Engineer: A loop cysteine sits beside a patch of helical leucines at this site on a DUF1484 domain-containing protein from Chromobacterium.

The target sequence: MSAAVAKTQKTWLLQQMYQQIKQLRIATAGQDDAYALVKALEECYLQADENLTRGMVHLHTANQSLHAMMSLLLNCQENQQINCEQMAALLEPIRQELHAGFIQISDVM

The starting 75-residue minibinder: DEEILEKIDEIEEKIQEGIEKGEQDEELFNEMVELAKKYIEENKENPEDSPRLFRAERALGLALFYKEAFKIFFN

Predicted structure:
């Protein structure tokens, strides 16, 4: 078995799942009851995929903002003073992005 | 379309370099916000471009964070 074939089959579980759903839709095109069930399954999959994608955008943004905040803190000038209110103001949008990501992902669980 | 995303990447690199030198240009954050918003608006109805939309939405969130952080760390 070639490594290229095995890698393709293992690297994208959700893409493989969607391809199987599309194949089922084709295979059931002549059976009204089965086709309706596959279409409902496809709609559930697409909704879950959108929620996961949006959730991941929120989580990625939060992670990068936190990294940017850490980089700014590590490169502060010696005379720089940042009080607790200013730190909280920077942390709040990061917290909000994390929360939004959690809600989006939790909605499909 | 790809040129907008490439320009955003260039601005992001300049911002990182400025942080290490203790220098920042507020216009870089503003330009990053505007380019990200422009890409999102022009491509929001094209679902096949989702990976590029994902990059632009990430860039917008980061640019807005930099604008807030700039007020605290540089002015």
């Amino acid at each position: 078995m070639s490594a290229a074939v095995a890698k393709t089959q293992k690297t994208w579980l959700l893409q493989q799942m969607y391809q199987q759903i599309k194949q089922l839709r084709i295979a059931t095109a002549g059976q009204d009851d089965a086709y309706a069930l596959v279409k409902a399954l496809e709609e559930c999959y697409l909704q879950a995929d959108e929620n996961l994608t949006r959730g991941m955008v929120h989580l990625h943004t939060a992670n990068q903002s936190l990294h940017a905040m850490m980089s700014l803190l590590l490169n502060c000038q010696e005379n720089q003073q940042i009080n607790c209110e200013q730190m909280a103001a920077l942390l709040e949008p990061i917290r909000q992005e994390l929360h939004a990501g959690f809600i989006q992902i939790s909605d499909v669980m | 379309d790809e040129e907008i995303l490439e320009k955003i990447d260039e601005i992001e690199e300049k911002i990182q370099e400025g942080i290490e030198k203790g220098e920042q240009d507020e216009e870089l954050f503003n330009e990053m916000v505007e380019l990200a918003k422009k890409y999102i608006e022009e491509n929001k109805e094209n679902p096949e471009d989702s990976p590029r939309l994902f990059r632009a939405e990430r860039a917008l969130g980061l640019a807005l964070f930099y604008k807030e952080a700039f007020k605290i760390f540089f002015n």

Analyst: The binder meets the target with helices 1 and 3. Every structure and binding effect here is computed rather than measured. Each round is compared with the parent, the best design so far.

Engineer: Binder Pro51, in helix 3, has no steady target contact. Does P51E disrupt association?

Analyst: No, predicted association is essentially unaffected, so the parent stays. Glutamate only grazes target Thr53, probably too peripheral to matter.

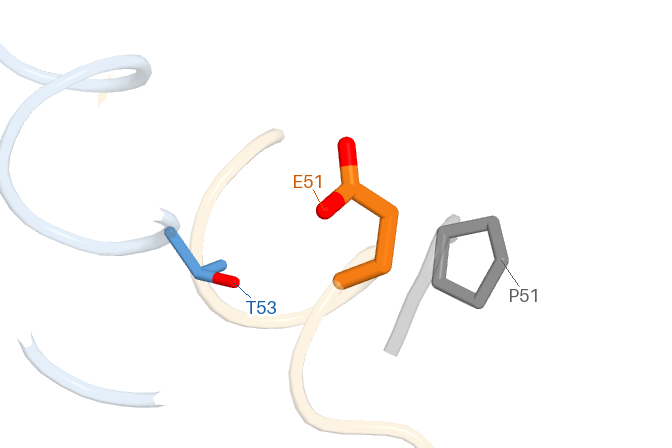
P51E near target Thr53, with the old side chain gray, the new one orange and target residues blue. In every panel, a dashed line is a polar contact in that particular model; the text goes by what most predictions agree on, which may be fewer bonds.

Engineer: Binder Phe73, in helix 3, packs against target Leu72, Leu73, Cys76, Ile82 and Leu90, and makes a backbone hydrogen bond with Gln80. Would F73V bind more strongly or weakly?

Analyst: Far more weakly, by prediction, with no reliable pose. Valine probably cannot fill this hydrophobic pocket as the ring does.

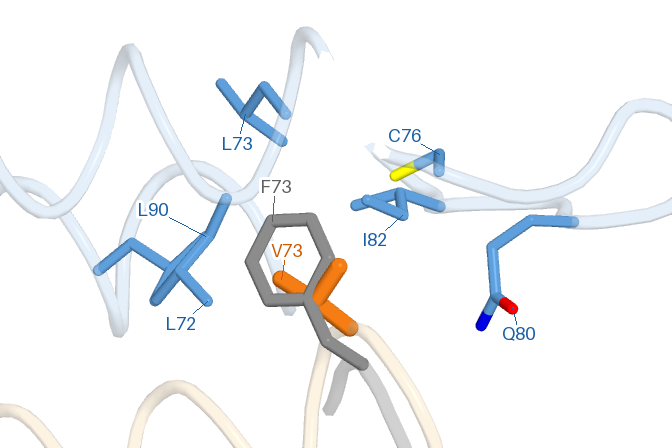
F73V among target Leu72, Leu73, Cys76, Ile82 and Leu90.

Engineer: Its neighbor Ile72 rests on target Ile82, Gln86 and Leu90. Is I72R better, worse or equivalent?

Analyst: A much worse predicted binder, with no convincing placement. A long, charged side chain likely suits this largely nonpolar patch poorly.

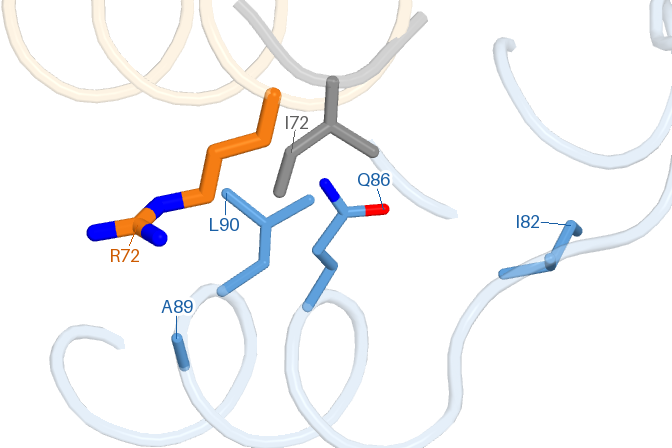
I72R beside target Ile82, Gln86 and Leu90.

Engineer: Binder Ala69, a turn earlier, just brushes target Leu72 and Leu90. Is A69V tighter or looser than the parent?

Analyst: Far looser in the prediction, and its pose is uncertain. Branched valine may crowd the interface or strain the helix.

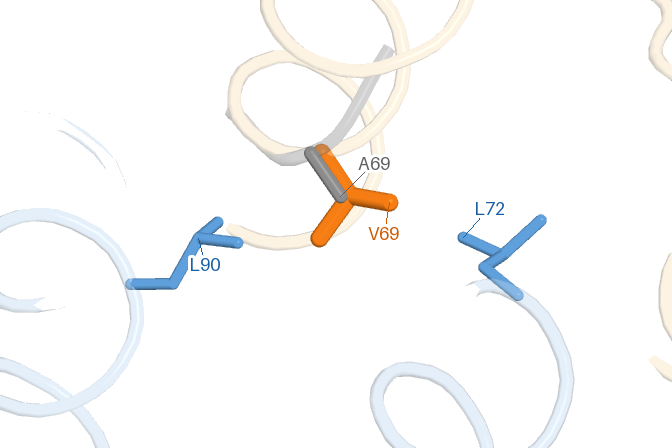
A69V near target Leu72 and Leu90.

Engineer: Binder Arg58, in helix 3, lies against target His60 and Gln64, hydrogen bonding to the latter. How does R58Q rate for affinity?

Analyst: Null, most likely, so the parent stays. The modelled glutamine hydrogen bonds to His60 and packs against Gln64, apparently trading one polar contact for another.

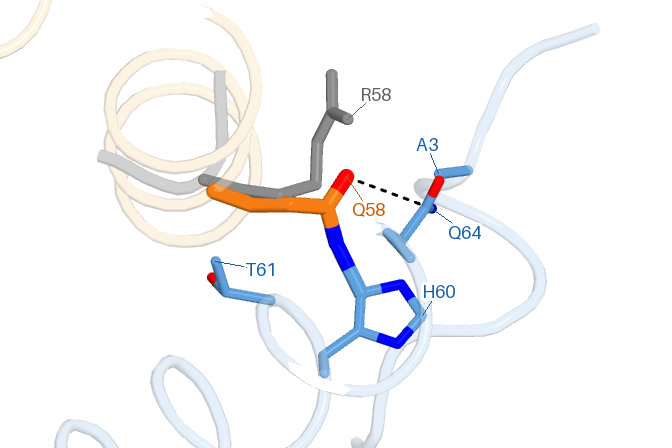
R58Q beside target His60 and Gln64.

Engineer: Binder Ile19, in helix 1, touches target Ser71, Leu72 and Asn75. Phe65, in helix 3, covers target Ser65, Ala68, Met69, Leu90 and Ile94, and Phe73 occupies its pocket. Do I19V, F65L and F73T together raise, lower or preserve binding?

Analyst: They sharply lower predicted binding, leaving no dependable pose. Shrinking Phe73 could suffice, as valine suggests, but the effects cannot be separated.

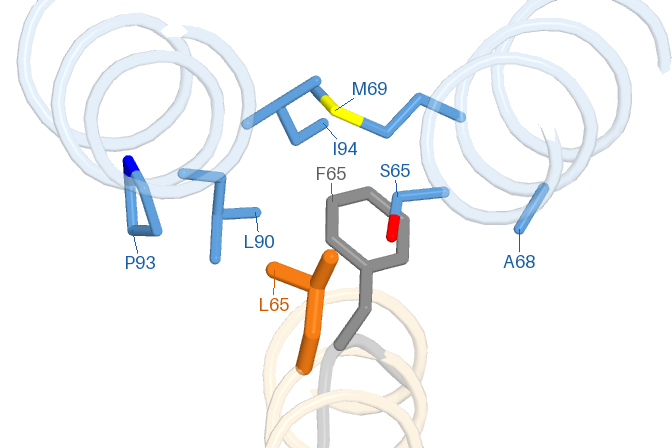
F65L near target Ser65, Ala68, Met69, Leu90 and Ile94.

Engineer: At those same positions, does combining I19V and F65L with F73W disrupt association?

Analyst: Yes, predicted association is severely disrupted, again without a settled pose. Tryptophan may overfill the pocket, though the other replacements could be responsible.

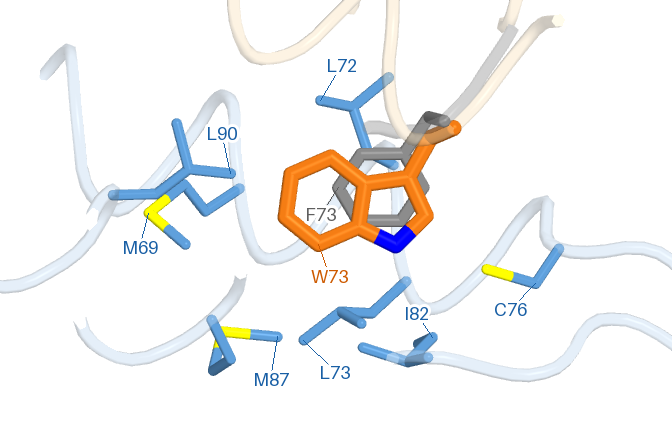
F73W among target Leu72, Leu73, Cys76, Ile82 and Leu90.

Engineer: Would F65Q alone, replacing the ring over target Met69, Leu90 and Ile94, give a stronger or weaker binder?

Analyst: Stronger, as predicted, and it becomes the parent. Gln65 hydrogen bonds to the backbone of target Leu90, and the pose shifts. Binder Glu12 gains hydrogen bonds to target His60 and Gln64, Ile19 trades target Asn75 for Ala68, and Phe54 leaves target Met56 and His60. The new polar contacts plausibly outweigh the ring's lost packing.

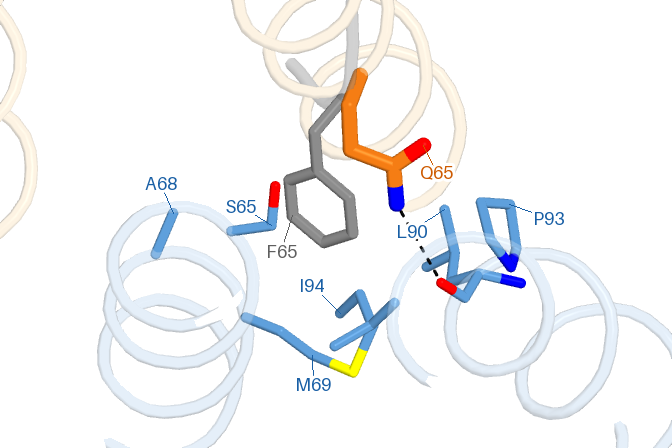
F65Q near target Met69, Leu90 and Ile94.

Engineer: Now binder Glu20, in helix 1, packs and hydrogen bonds with target His67. Phe54, in helix 3, lies on target Arg54, Val57 and His58, while Phe73 touches target Leu72, Leu73, Ile82 and Leu90. How do you evaluate E20S, F54Q and F73W together?

Analyst: A far worse predicted binder, with no trustworthy pose. Losing a hydrogen bond, losing a ring or crowding the pocket could each contribute.

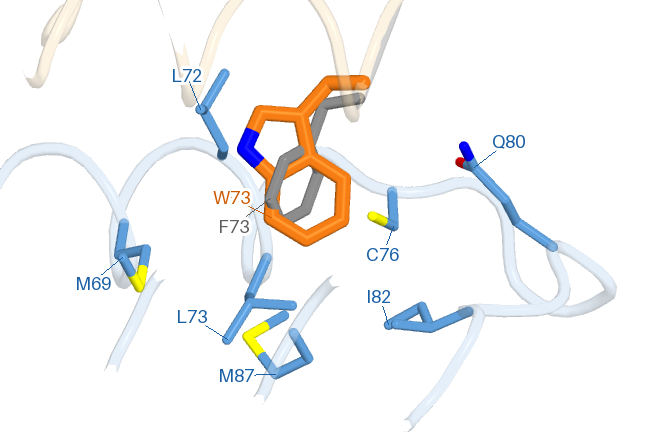
F73W beside target Leu72, Leu73, Cys76 and Ile82.

Engineer: Binder Glu68, in helix 3, leans on target Leu90. Is E68A tighter or looser?

Analyst: Much looser, by prediction. Alanine scarcely reaches Leu90, and binder Phe73 loses that contact too. Glutamate's methylene groups may supply useful packing despite its charged tip.

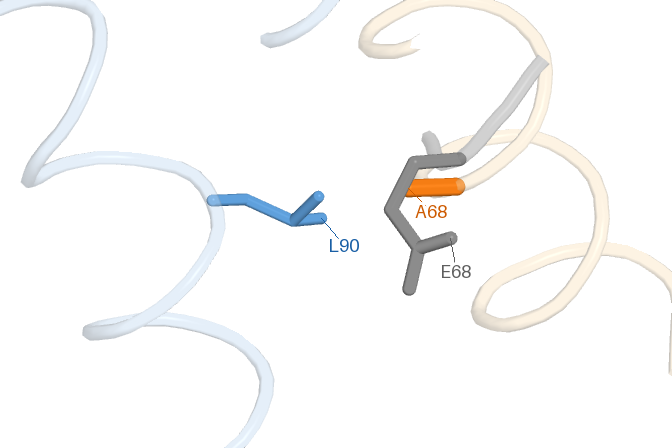
E68A beside target Leu90.

Engineer: Binder Gln16, in helix 1, packs against target Gln64. Is Q16Y positive, negative or null for affinity?

Analyst: Strongly negative in the prediction. Tyrosine settles on target His67, while binder Glu20 loses its contacts there and Glu12 loses its hydrogen bond to target His60. Binder Ile19 gains packing on target Ser71, and Gln65 a hydrogen bond to target Ser65, but these apparently cannot offset the disturbance from the ring.

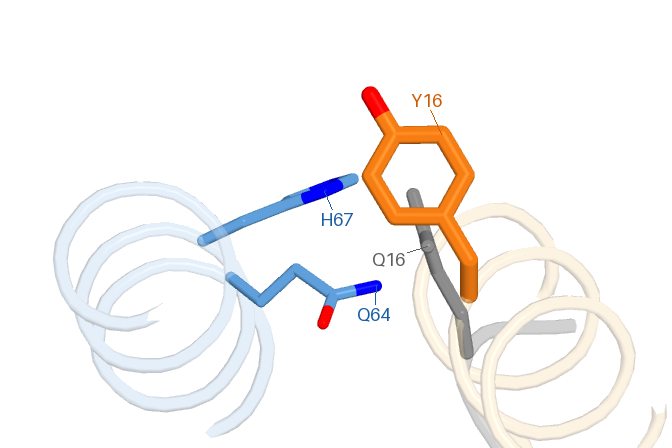
Q16Y near target Gln64 and His67.

Engineer: Binder Pro51 has no steady contact, Gln65 bonds to the backbone of target Leu90, and Ile72 touches target Gln86 and Leu90. What do P51E, Q65H and I72V together do to binding?

Analyst: They raise predicted binding, and all carry into the new parent. His65 keeps the backbone hydrogen bond and adds packing on target Ser65, Met69, Pro93 and Ile94. Val72 retains isoleucine's partners, Glu51 skims target Thr53 and Arg54, and Phe73 gains target Met87. Histidine offers both a ring and a hydrogen bond donor, which may help, but its share is not isolated.

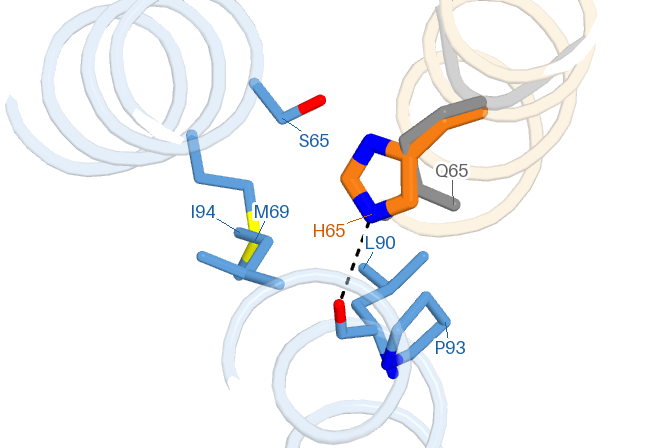
Q65H among target Ser65, Met69, Leu90, Pro93 and Ile94.

Engineer: Binder Phe70, in helix 3, makes no lasting target contact. Does F70M disrupt association?

Analyst: No, computed association is about the same, and Phe70 stays. Flexible methionine reaches target Leu72, perhaps adding little because other binder residues already cover it.

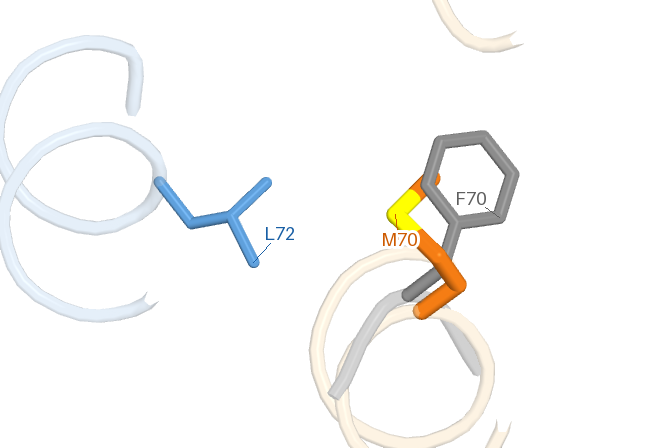
F70M near target Leu72.

Engineer: Binder Glu51 skims target Thr53 and Arg54, Phe54 covers target Arg54, Val57 and His58, and Val72 meets target Gln86 and Leu90. Would E51K, F54L and V72I together bind more strongly or weakly?

Analyst: Far more weakly, by prediction, with no credible pose. Earlier parents accommodate Ile72, so suspicion falls on the lost ring or on lysine near target Arg54, though neither is tested alone.

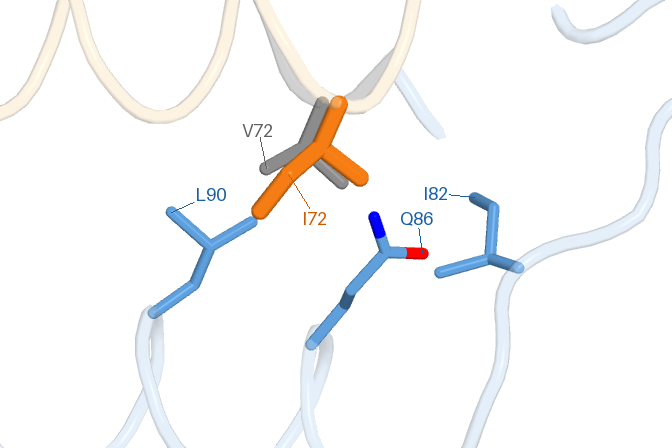
V72I beside target Ile82, Gln86 and Leu90.

Engineer: Binder Gly61, in helix 3, has no regular target partner. Is G61R better, worse or equivalent?

Analyst: A better predicted binder, and the new parent. Arg61 takes over a salt bridge to target Glu97 from binder Arg58. Binder Ile19 gains packing on target His67 and a backbone hydrogen bond with Ser71, and Gln24 bonds to the backbone of target Ala68, while Glu12 loses its bond to target His60. Arginine may reach the acid more easily from here, and replacing glycine may steady the helix.

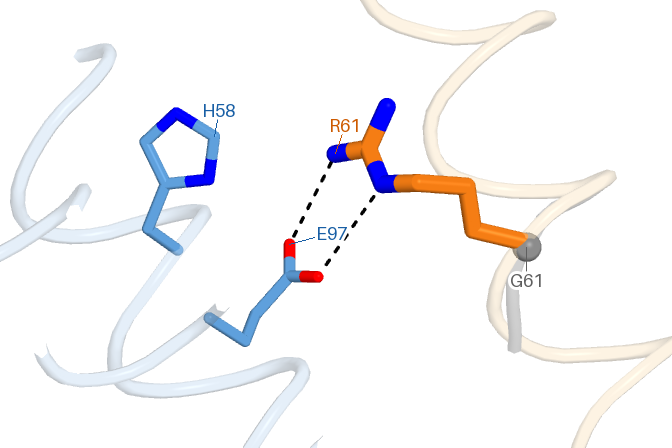
G61R near target His58 and Glu97.

Engineer: Binder Arg55, also in helix 3, lacks a steady contact. Is R55Y tighter or looser than the parent?

Analyst: Neither; predicted affinity roughly matches, so Arg55 stays. Tyrosine rests on target Ser2, and binder Asp9 hydrogen bonds to that residue's backbone. Contacts with a potentially mobile chain end may be worth little.

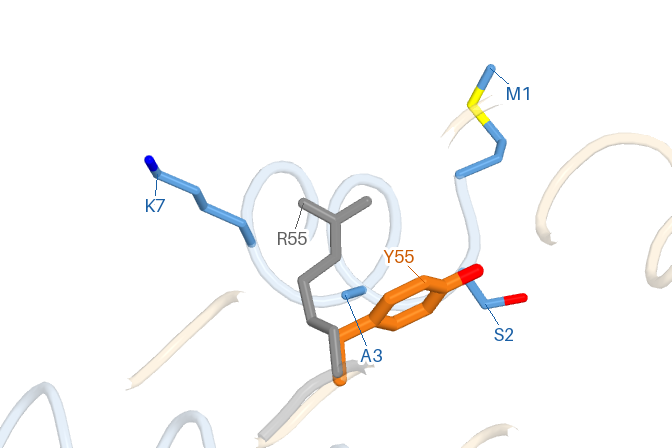
R55Y near target Met1, Ser2 and Ala3.

Engineer: Which design comes out best overall?

Analyst: The one carrying P51E, G61R, F65H and I72V, with a confidently modelled interface and far better predicted binding than the start.

Its sequence: DEEILEKIDEIEEKIQEGIEKGEQDEELFNEMVELAKKYIEENKENPEDSERLFRAERALRLALHYKEAFKVFFN

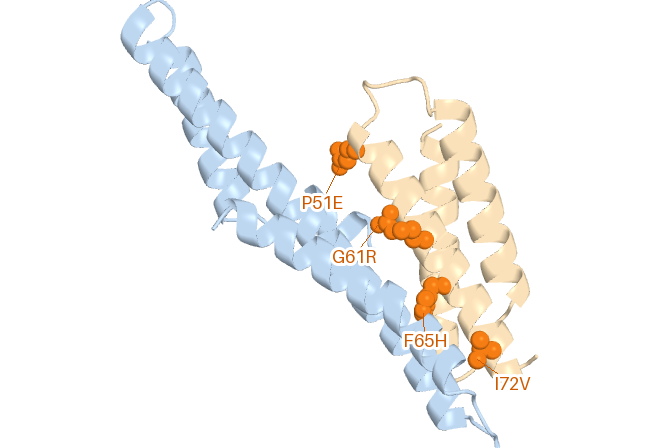
The final complex, with the target pale blue, the binder pale orange and side chains that differ from the start as orange spheres.

Engineer: What does this target want from a binder?

Analyst: The predictions favor phenylalanine at binder position 73, in the pocket formed by target Leu72, Leu73, Cys76, Ile82 and Met87. Around target Leu90, they favor small Ala69, nonpolar valine or isoleucine at 72, and the reach of Glu68. Position 65 suits a side chain that can hydrogen bond to Leu90's backbone, such as glutamine or histidine, and 61 suits arginine facing target Glu97. Binder Ile19 and Phe54 hold other parts of the interface and seem worth keeping, although neither is replaced alone.

The predictions argue against shrinking binder Phe73 or Glu68, enlarging Ala69, and placing arginine at 72 or tyrosine at 16. Tryptophan at 73 is suspect, but appears only alongside other replacements.